# Side-chain swaps in a minibinder against an ACB domain-containing protein

The binder covers a surface of the target, an ACB domain-containing protein, where helices present leucines, aromatic rings and several lysines, bordered by loops with both polar and hydrophobic side chains. The 68-residue minibinder meets this surface with its second and third helices. All structures and outcomes here are computed, and none comes from measurement.

Target sequence: MSQEFNKAAEDVKNLNTTPSDNDLLELYSLYKQATVGDCNTDKPGFLDFKGKAKWEAWNNRKGMSQSDAEAAYVAKAHALVAAVGLKA

Starting binder sequence: MSLEERKREIAEELLEILKKEAGGSPNKELMVLIMFDYEVGPKLPPGISIFDVAEIAVSEYKKWLKSQ

Modelled complex:
């Protein structure tokens, strides 16, 4: 993974506020698509918790190239940093 | 150790993090699950899904929350 991607992932851990669920799921799906590629696990059996949402978000990125997912992750992370800032 | 026993051991690790860091906050729960996936997911033995681990841990975590 690029230095920009690794820095973006570190910045996400240090945001001043915890992102919304939708922002978290967007970041997660892009991260997994960038690092693993297309979703390679079966749909979880218990679908009434946030694990279902995580799986669905990743699975919905099928076909997106890993390089495109990496770039989109970096862009999303930068937008969140601009919006809420990093911890001191 | 069987694959099932290893899965439950890993789920116990996630459960403890959930208790410590999520504190009943659904937004923090999702963040914990995502961070654990990043750190532990690549290290999982073949045959163990991070989603199955999370399912076990969250189930126990919800029981723990009700007991507080």

Each variant is compared with the baseline, the best design up to that point. Swaps always refer to the binder, and target residues are identified as such.

## Ala54Glu

Ala54Glu is predicted to be helpful and enters the baseline. The alanine, on helix 3, only grazes target Phe49, whereas glutamate lies against target Lys54 and forms a salt bridge with it. This charge pairing probably accounts for the gain.

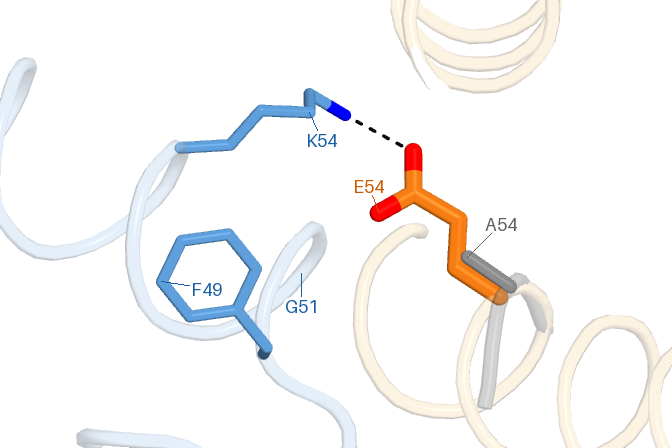
Ala54Glu, with the old side chain in gray, the new one in orange, and target Phe49, Gly51 and Lys54 in blue. Dashes in these pictures mark polar contacts in a single prediction; the text goes by what most predictions agree on, which may be fewer bonds.

## Glu54Leu

With Glu54Leu, the modelled interface deteriorates sharply. Leucine still rests against target Lys54 but cannot form the salt bridge, suggesting that nonpolar contact is no substitute for the charge. Glu54 stays.

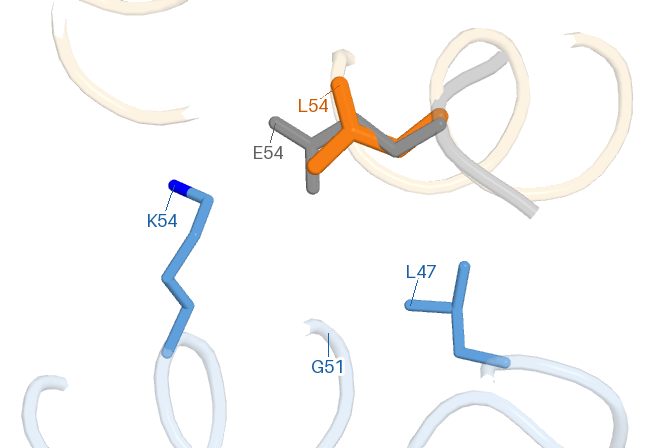
Glu54Leu beside target Leu47, Gly51 and Lys54.

## Asn27His + Met31Trp + Phe51Val + Ser59Val

This combination is computed to be unfavorable and is dropped. On helix 2, His27 preserves the hydrogen bonds to target Asp21 and the backbone of target Pro19, while Trp31 adds contact with target Thr18. On helix 3, Val51 loses the phenylalanine's contacts with target Lys54, Trp55 and Trp58, and position 59 has no steady partner either way. Lost aromatic packing is a plausible cause, although no swap is isolated.

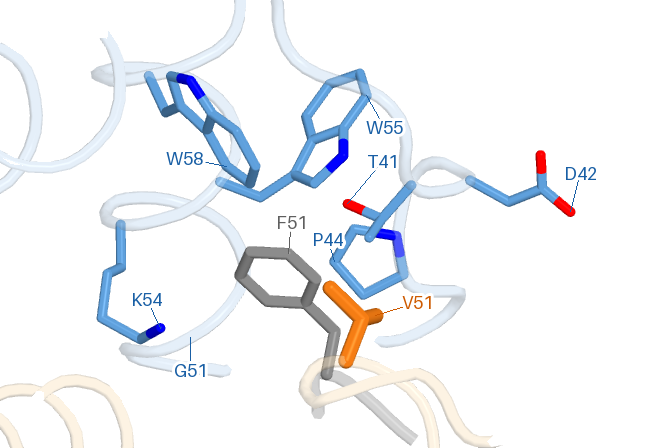
Phe51Val among target Thr41, Pro44, Lys54, Trp55 and Trp58.

## Glu54Lys

The predicted effect of Glu54Lys is strongly negative, and the baseline stands. No reliable binding arrangement emerges. The swap replaces the acidic partner of target Lys54 with another positive charge, presumably turning attraction into repulsion.

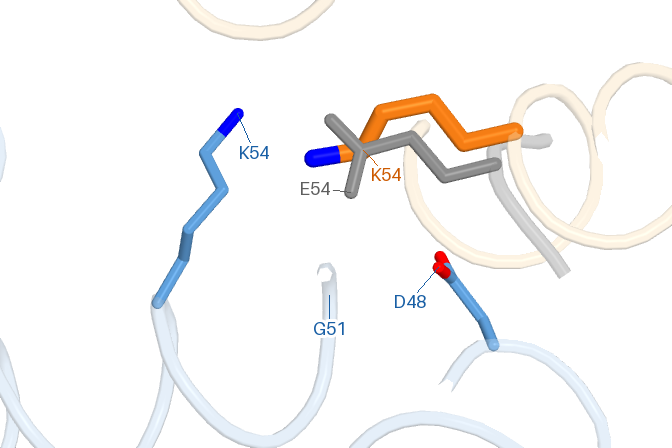
Glu54Lys with target Asp48, Gly51 and Lys54.

## Met35Asp

Met35Asp is predicted to be harmless, but offers no gain and is not retained. The methionine on helix 2 leans on target Lys13, while aspartate finds no lasting contact despite its complementary charge. The methionine's contact therefore appears dispensable.

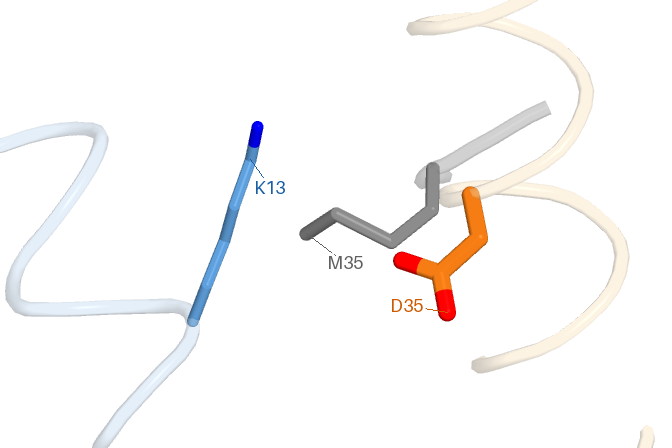
Met35Asp near target Lys13.

## Glu54Trp

Glu54Trp is computed to be highly unfavorable and is discarded. The large ring touches target Tyr28, Phe46 and Lys54, but the salt bridge disappears, and binder Leu30 and Ile34 lose contact with target Leu25 and Lys54, respectively. Added bulk does not seem to compensate for the missing carboxylate.

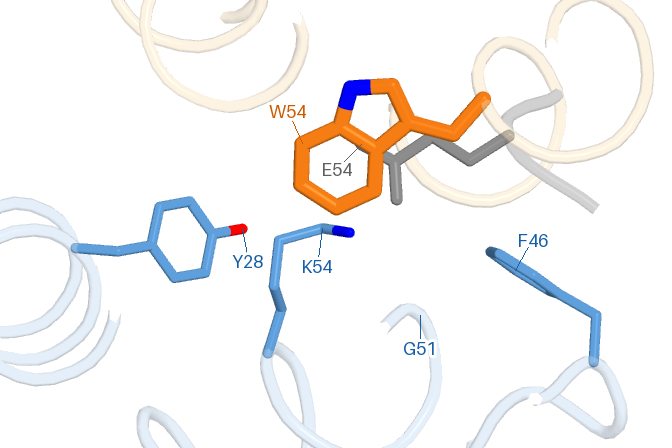
Glu54Trp with target Tyr28, Phe46, Gly51 and Lys54.

## Val58Ala

The modelled interface is essentially unchanged in quality by Val58Ala, so valine remains. Valine contacts target Asp48, and alanine contacts the adjacent target Phe49. This helix 3 position apparently tolerates a smaller side chain.

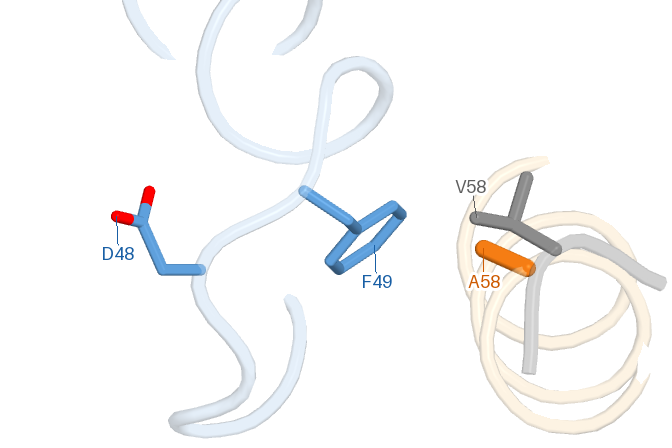
Val58Ala beside target Asp48 and Phe49.

## Glu55Leu

Glu55Leu is predicted to be harmful and is not kept. The glutamate on helix 3 merely brushes target Gly45, whereas leucine settles against target Leu47 in the same loop. These contacts do not explain the decline.

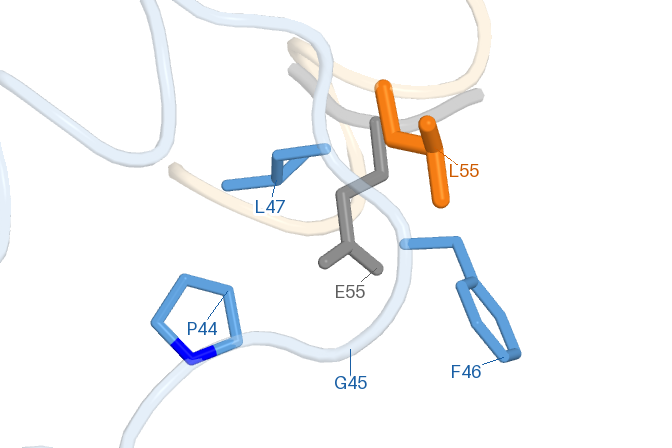
Glu55Leu alongside target Pro44, Gly45, Phe46 and Leu47.

## Asn27Gln + Tyr38Ile + Phe51Leu + Glu54Lys

Together these swaps have a large negative predicted effect and are set aside. The binder cannot be placed with confidence, so its new contacts are unknown. Glu54Lys does the same alone and could suffice as an explanation, leaving the other swaps unjudged.

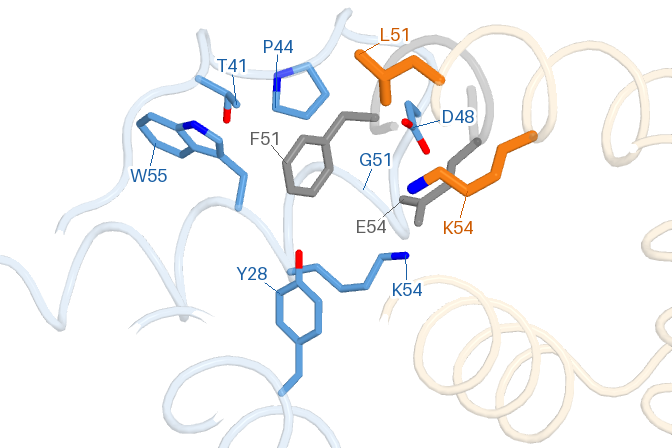
Phe51Leu + Glu54Lys with target residues including Thr41, Pro44, Lys54 and Trp55.

## Glu29Ala + Leu30Asn + Glu54Tyr + Val58Asn

The modelled interface deteriorates in this variant, and the baseline is retained. Ala29 removes a negative charge close to target Asp48 and, like Asn58, touches target Phe49. Asn30 hydrogen-bonds to target Asp21 and Lys54 but gives up the leucine's packing against target Leu25 and Lys50. Tyr54 makes only glancing contacts, and target Lys54 loses its salt bridges to binder positions 37 and 54. These losses may outweigh the new interactions, but their shares cannot be separated.

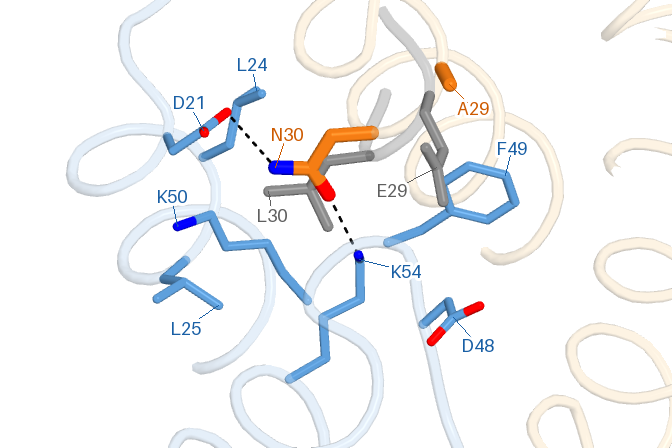
Glu29Ala + Leu30Asn with target Asp21, Leu24, Leu25, Asp48, Phe49, Lys50 and Lys54.

## Leu30Arg + Leu33Tyr + Asp37Pro + Glu54Asp

This set is predicted to be very harmful and is rejected. The binder docks differently, with Tyr33 against target Asp21 and Leu25, which Leu30 covers in the baseline. Neither Arg30 nor Pro37 holds a steady contact, so Asp37's hydrogen bond to target Tyr28 and salt bridges to target Lys32 and Lys54 are gone. Proline may also distort helix 2. Asp54 still pairs with target Lys54.

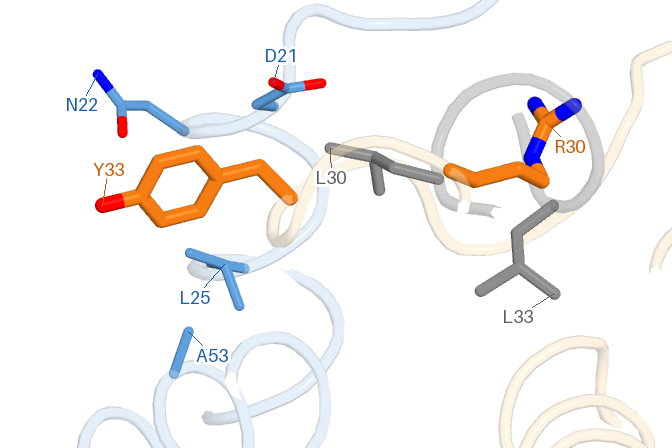
Leu30Arg + Leu33Tyr near target Asp21, Asn22, Leu25 and Ala53, with the old binder superimposed on the new pose.

## Lys28Leu + Met35Tyr + Tyr38Leu + Glu54Ile

The variant is computed to be strongly unfavorable and is not carried forward. Position 28 skims target Thr18 as before, Tyr35 loses the contact with target Lys13, and Leu38 keeps target Tyr28 and Tyr31 while adding target Lys32. Ile54 meets target Leu47 instead of bridging to target Lys54. That loss is a likely contributor, given the single swaps at this position.

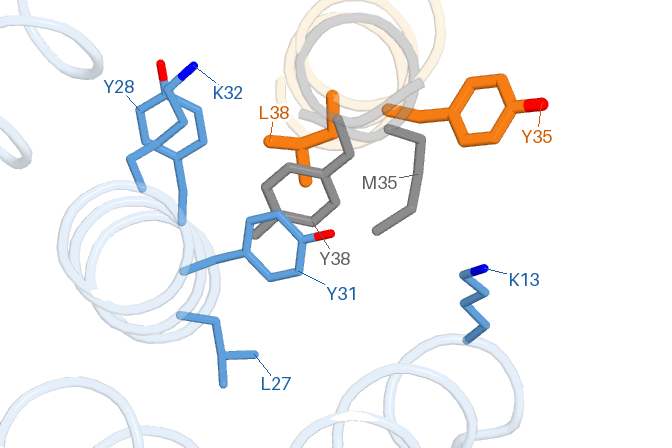
Met35Tyr + Tyr38Leu with target Lys13, Leu27, Tyr28, Tyr31 and Lys32.

## Tyr38Ile

On its own, Tyr38Ile has a positive predicted effect and joins the baseline. The tyrosine on helix 2 contacts target Tyr28 and Tyr31, while isoleucine retains only the latter. A compact hydrophobic group may fit better beside these rings, though the contacts alone do not explain the gain. The earlier combination containing Glu54Lys gives no sign of this benefit.

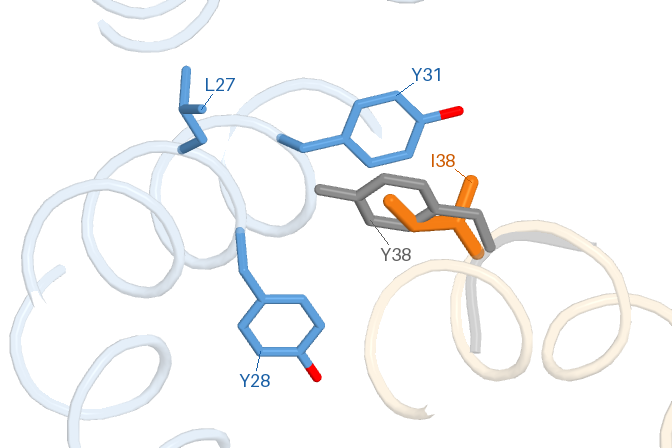
Tyr38Ile beside target Leu27, Tyr28 and Tyr31.

## Glu29Gln + Ile34Val + Glu39Asp + Lys62Gln

The modelled interface improves, and all four swaps enter the baseline. Asp39 on helix 2 forms a salt bridge with target Lys13, which the glutamate scarcely contacts. Gln29 trades packing against target Lys50 for a light touch on target Phe49. Val34 keeps target Tyr28 and Lys54 but releases target Leu24, and position 62 remains without a steady partner. The new salt bridge may contribute, but the gain belongs to the group.

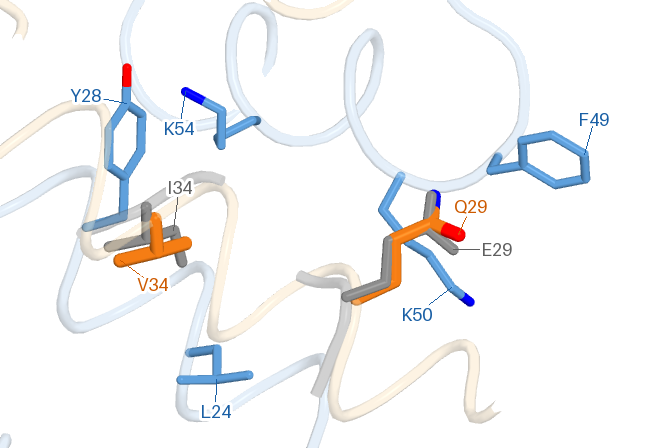
Glu29Gln + Ile34Val with target Leu24, Tyr28, Phe49, Lys50 and Lys54.

## Glu54Asp

Glu54Asp is computed to be roughly neutral, and glutamate stays. The shorter acid maintains the salt bridge with target Lys54 and also touches target Phe49. Charge thus seems to matter more here than exact length.

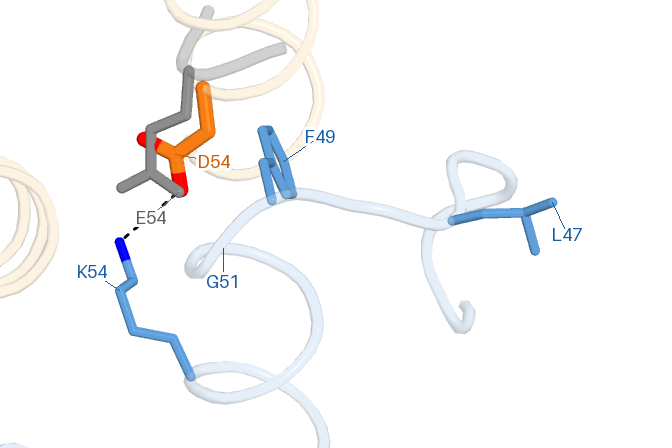
Glu54Asp near target Leu47, Phe49, Gly51 and Lys54.

## Val34Ile + Asp37Met + Ile38Gln + Gln62Tyr

These swaps are predicted to be severely harmful, and none is adopted. The variant yields no dependable pose. Methionine cannot reproduce Asp37's salt bridges to target Lys32 and Lys54, and glutamine puts a polar group where Ile38 meets target Tyr31. Either could matter, while Ile34 is present in earlier baselines and position 62 has no steady contact to lose.

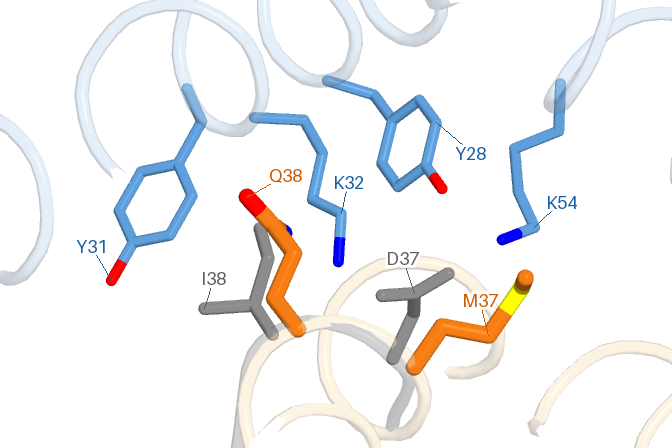
Asp37Met + Ile38Gln with target Tyr28, Tyr31, Lys32 and Lys54, the variant being superimposed on the earlier design's pose.

## Asn27Leu

Asn27Leu is computed to be unfavorable, so asparagine is kept. Leucine lies along the target from Thr18 to Asp21 but cannot make the hydrogen bonds to target Asp21 and the target Pro19 backbone. This polar edge appears to reward hydrogen bonding over broader nonpolar contact.

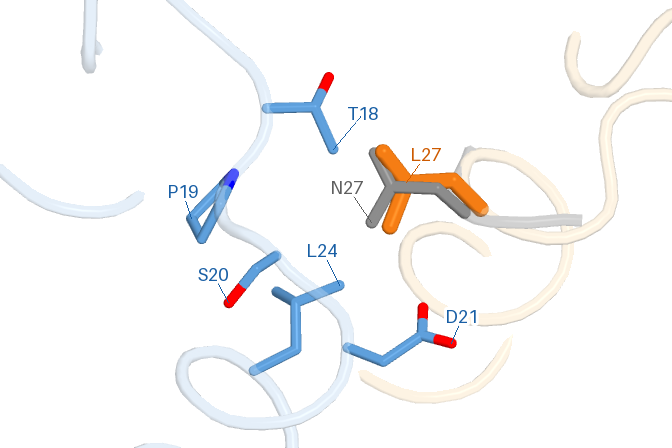
Asn27Leu beside target Thr18, Pro19, Ser20, Asp21 and Leu24.

## Ala54Glu + Tyr38Ile + Glu29Gln + Ile34Val + Glu39Asp + Lys62Gln

The best design overall carries these six swaps. It is computed to be far more favorable than the starting binder, and its interface is modelled with confidence.

Final binder sequence: MSLEERKREIAEELLEILKKEAGGSPNKQLMVLVMFDIDVGPKLPPGISIFDVEEIAVSEYQKWLKSQ

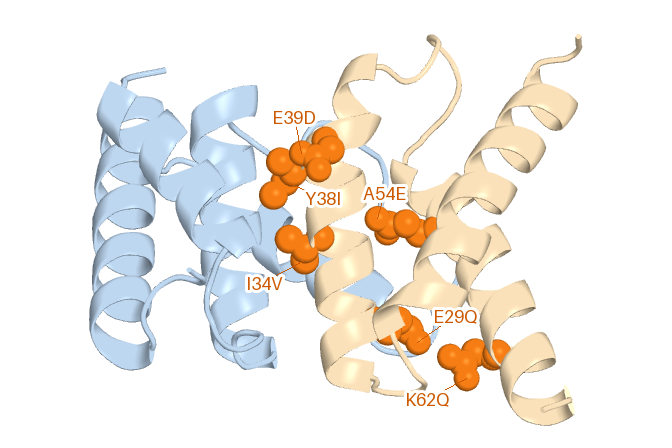
The final complex, with the target in pale blue, the binder in pale orange and side chains that differ from the start as orange spheres.

## What this target wants from a binder

The predictions favor acidic side chains facing the target's lysines. The clearest case is binder position 54, where glutamate or aspartate pairs with target Lys54. Asp37 engages target Tyr28, Lys32 and Lys54, and Asp39 reaches target Lys13, although neither is tested alone.

Around these charges, the favored design places Leu30 on target Leu24 and Leu25, Val34 on target Tyr28, and Phe51 on target Trp55 and Trp58, hydrophobic contacts that are likewise varied only in combination. Single swaps favor isoleucine over tyrosine at binder position 38 and hydrogen-bonding asparagine over leucine at position 27. Positions 35 and 58 tolerate aspartate and alanine, respectively.

The predictions argue most strongly against a hydrophobic or positive side chain at binder position 54, and also against leucine at positions 27 and 55. More tentatively, they disfavor removing the acid at position 37, making position 30 polar or charged, and shrinking the aromatic side chain at position 51.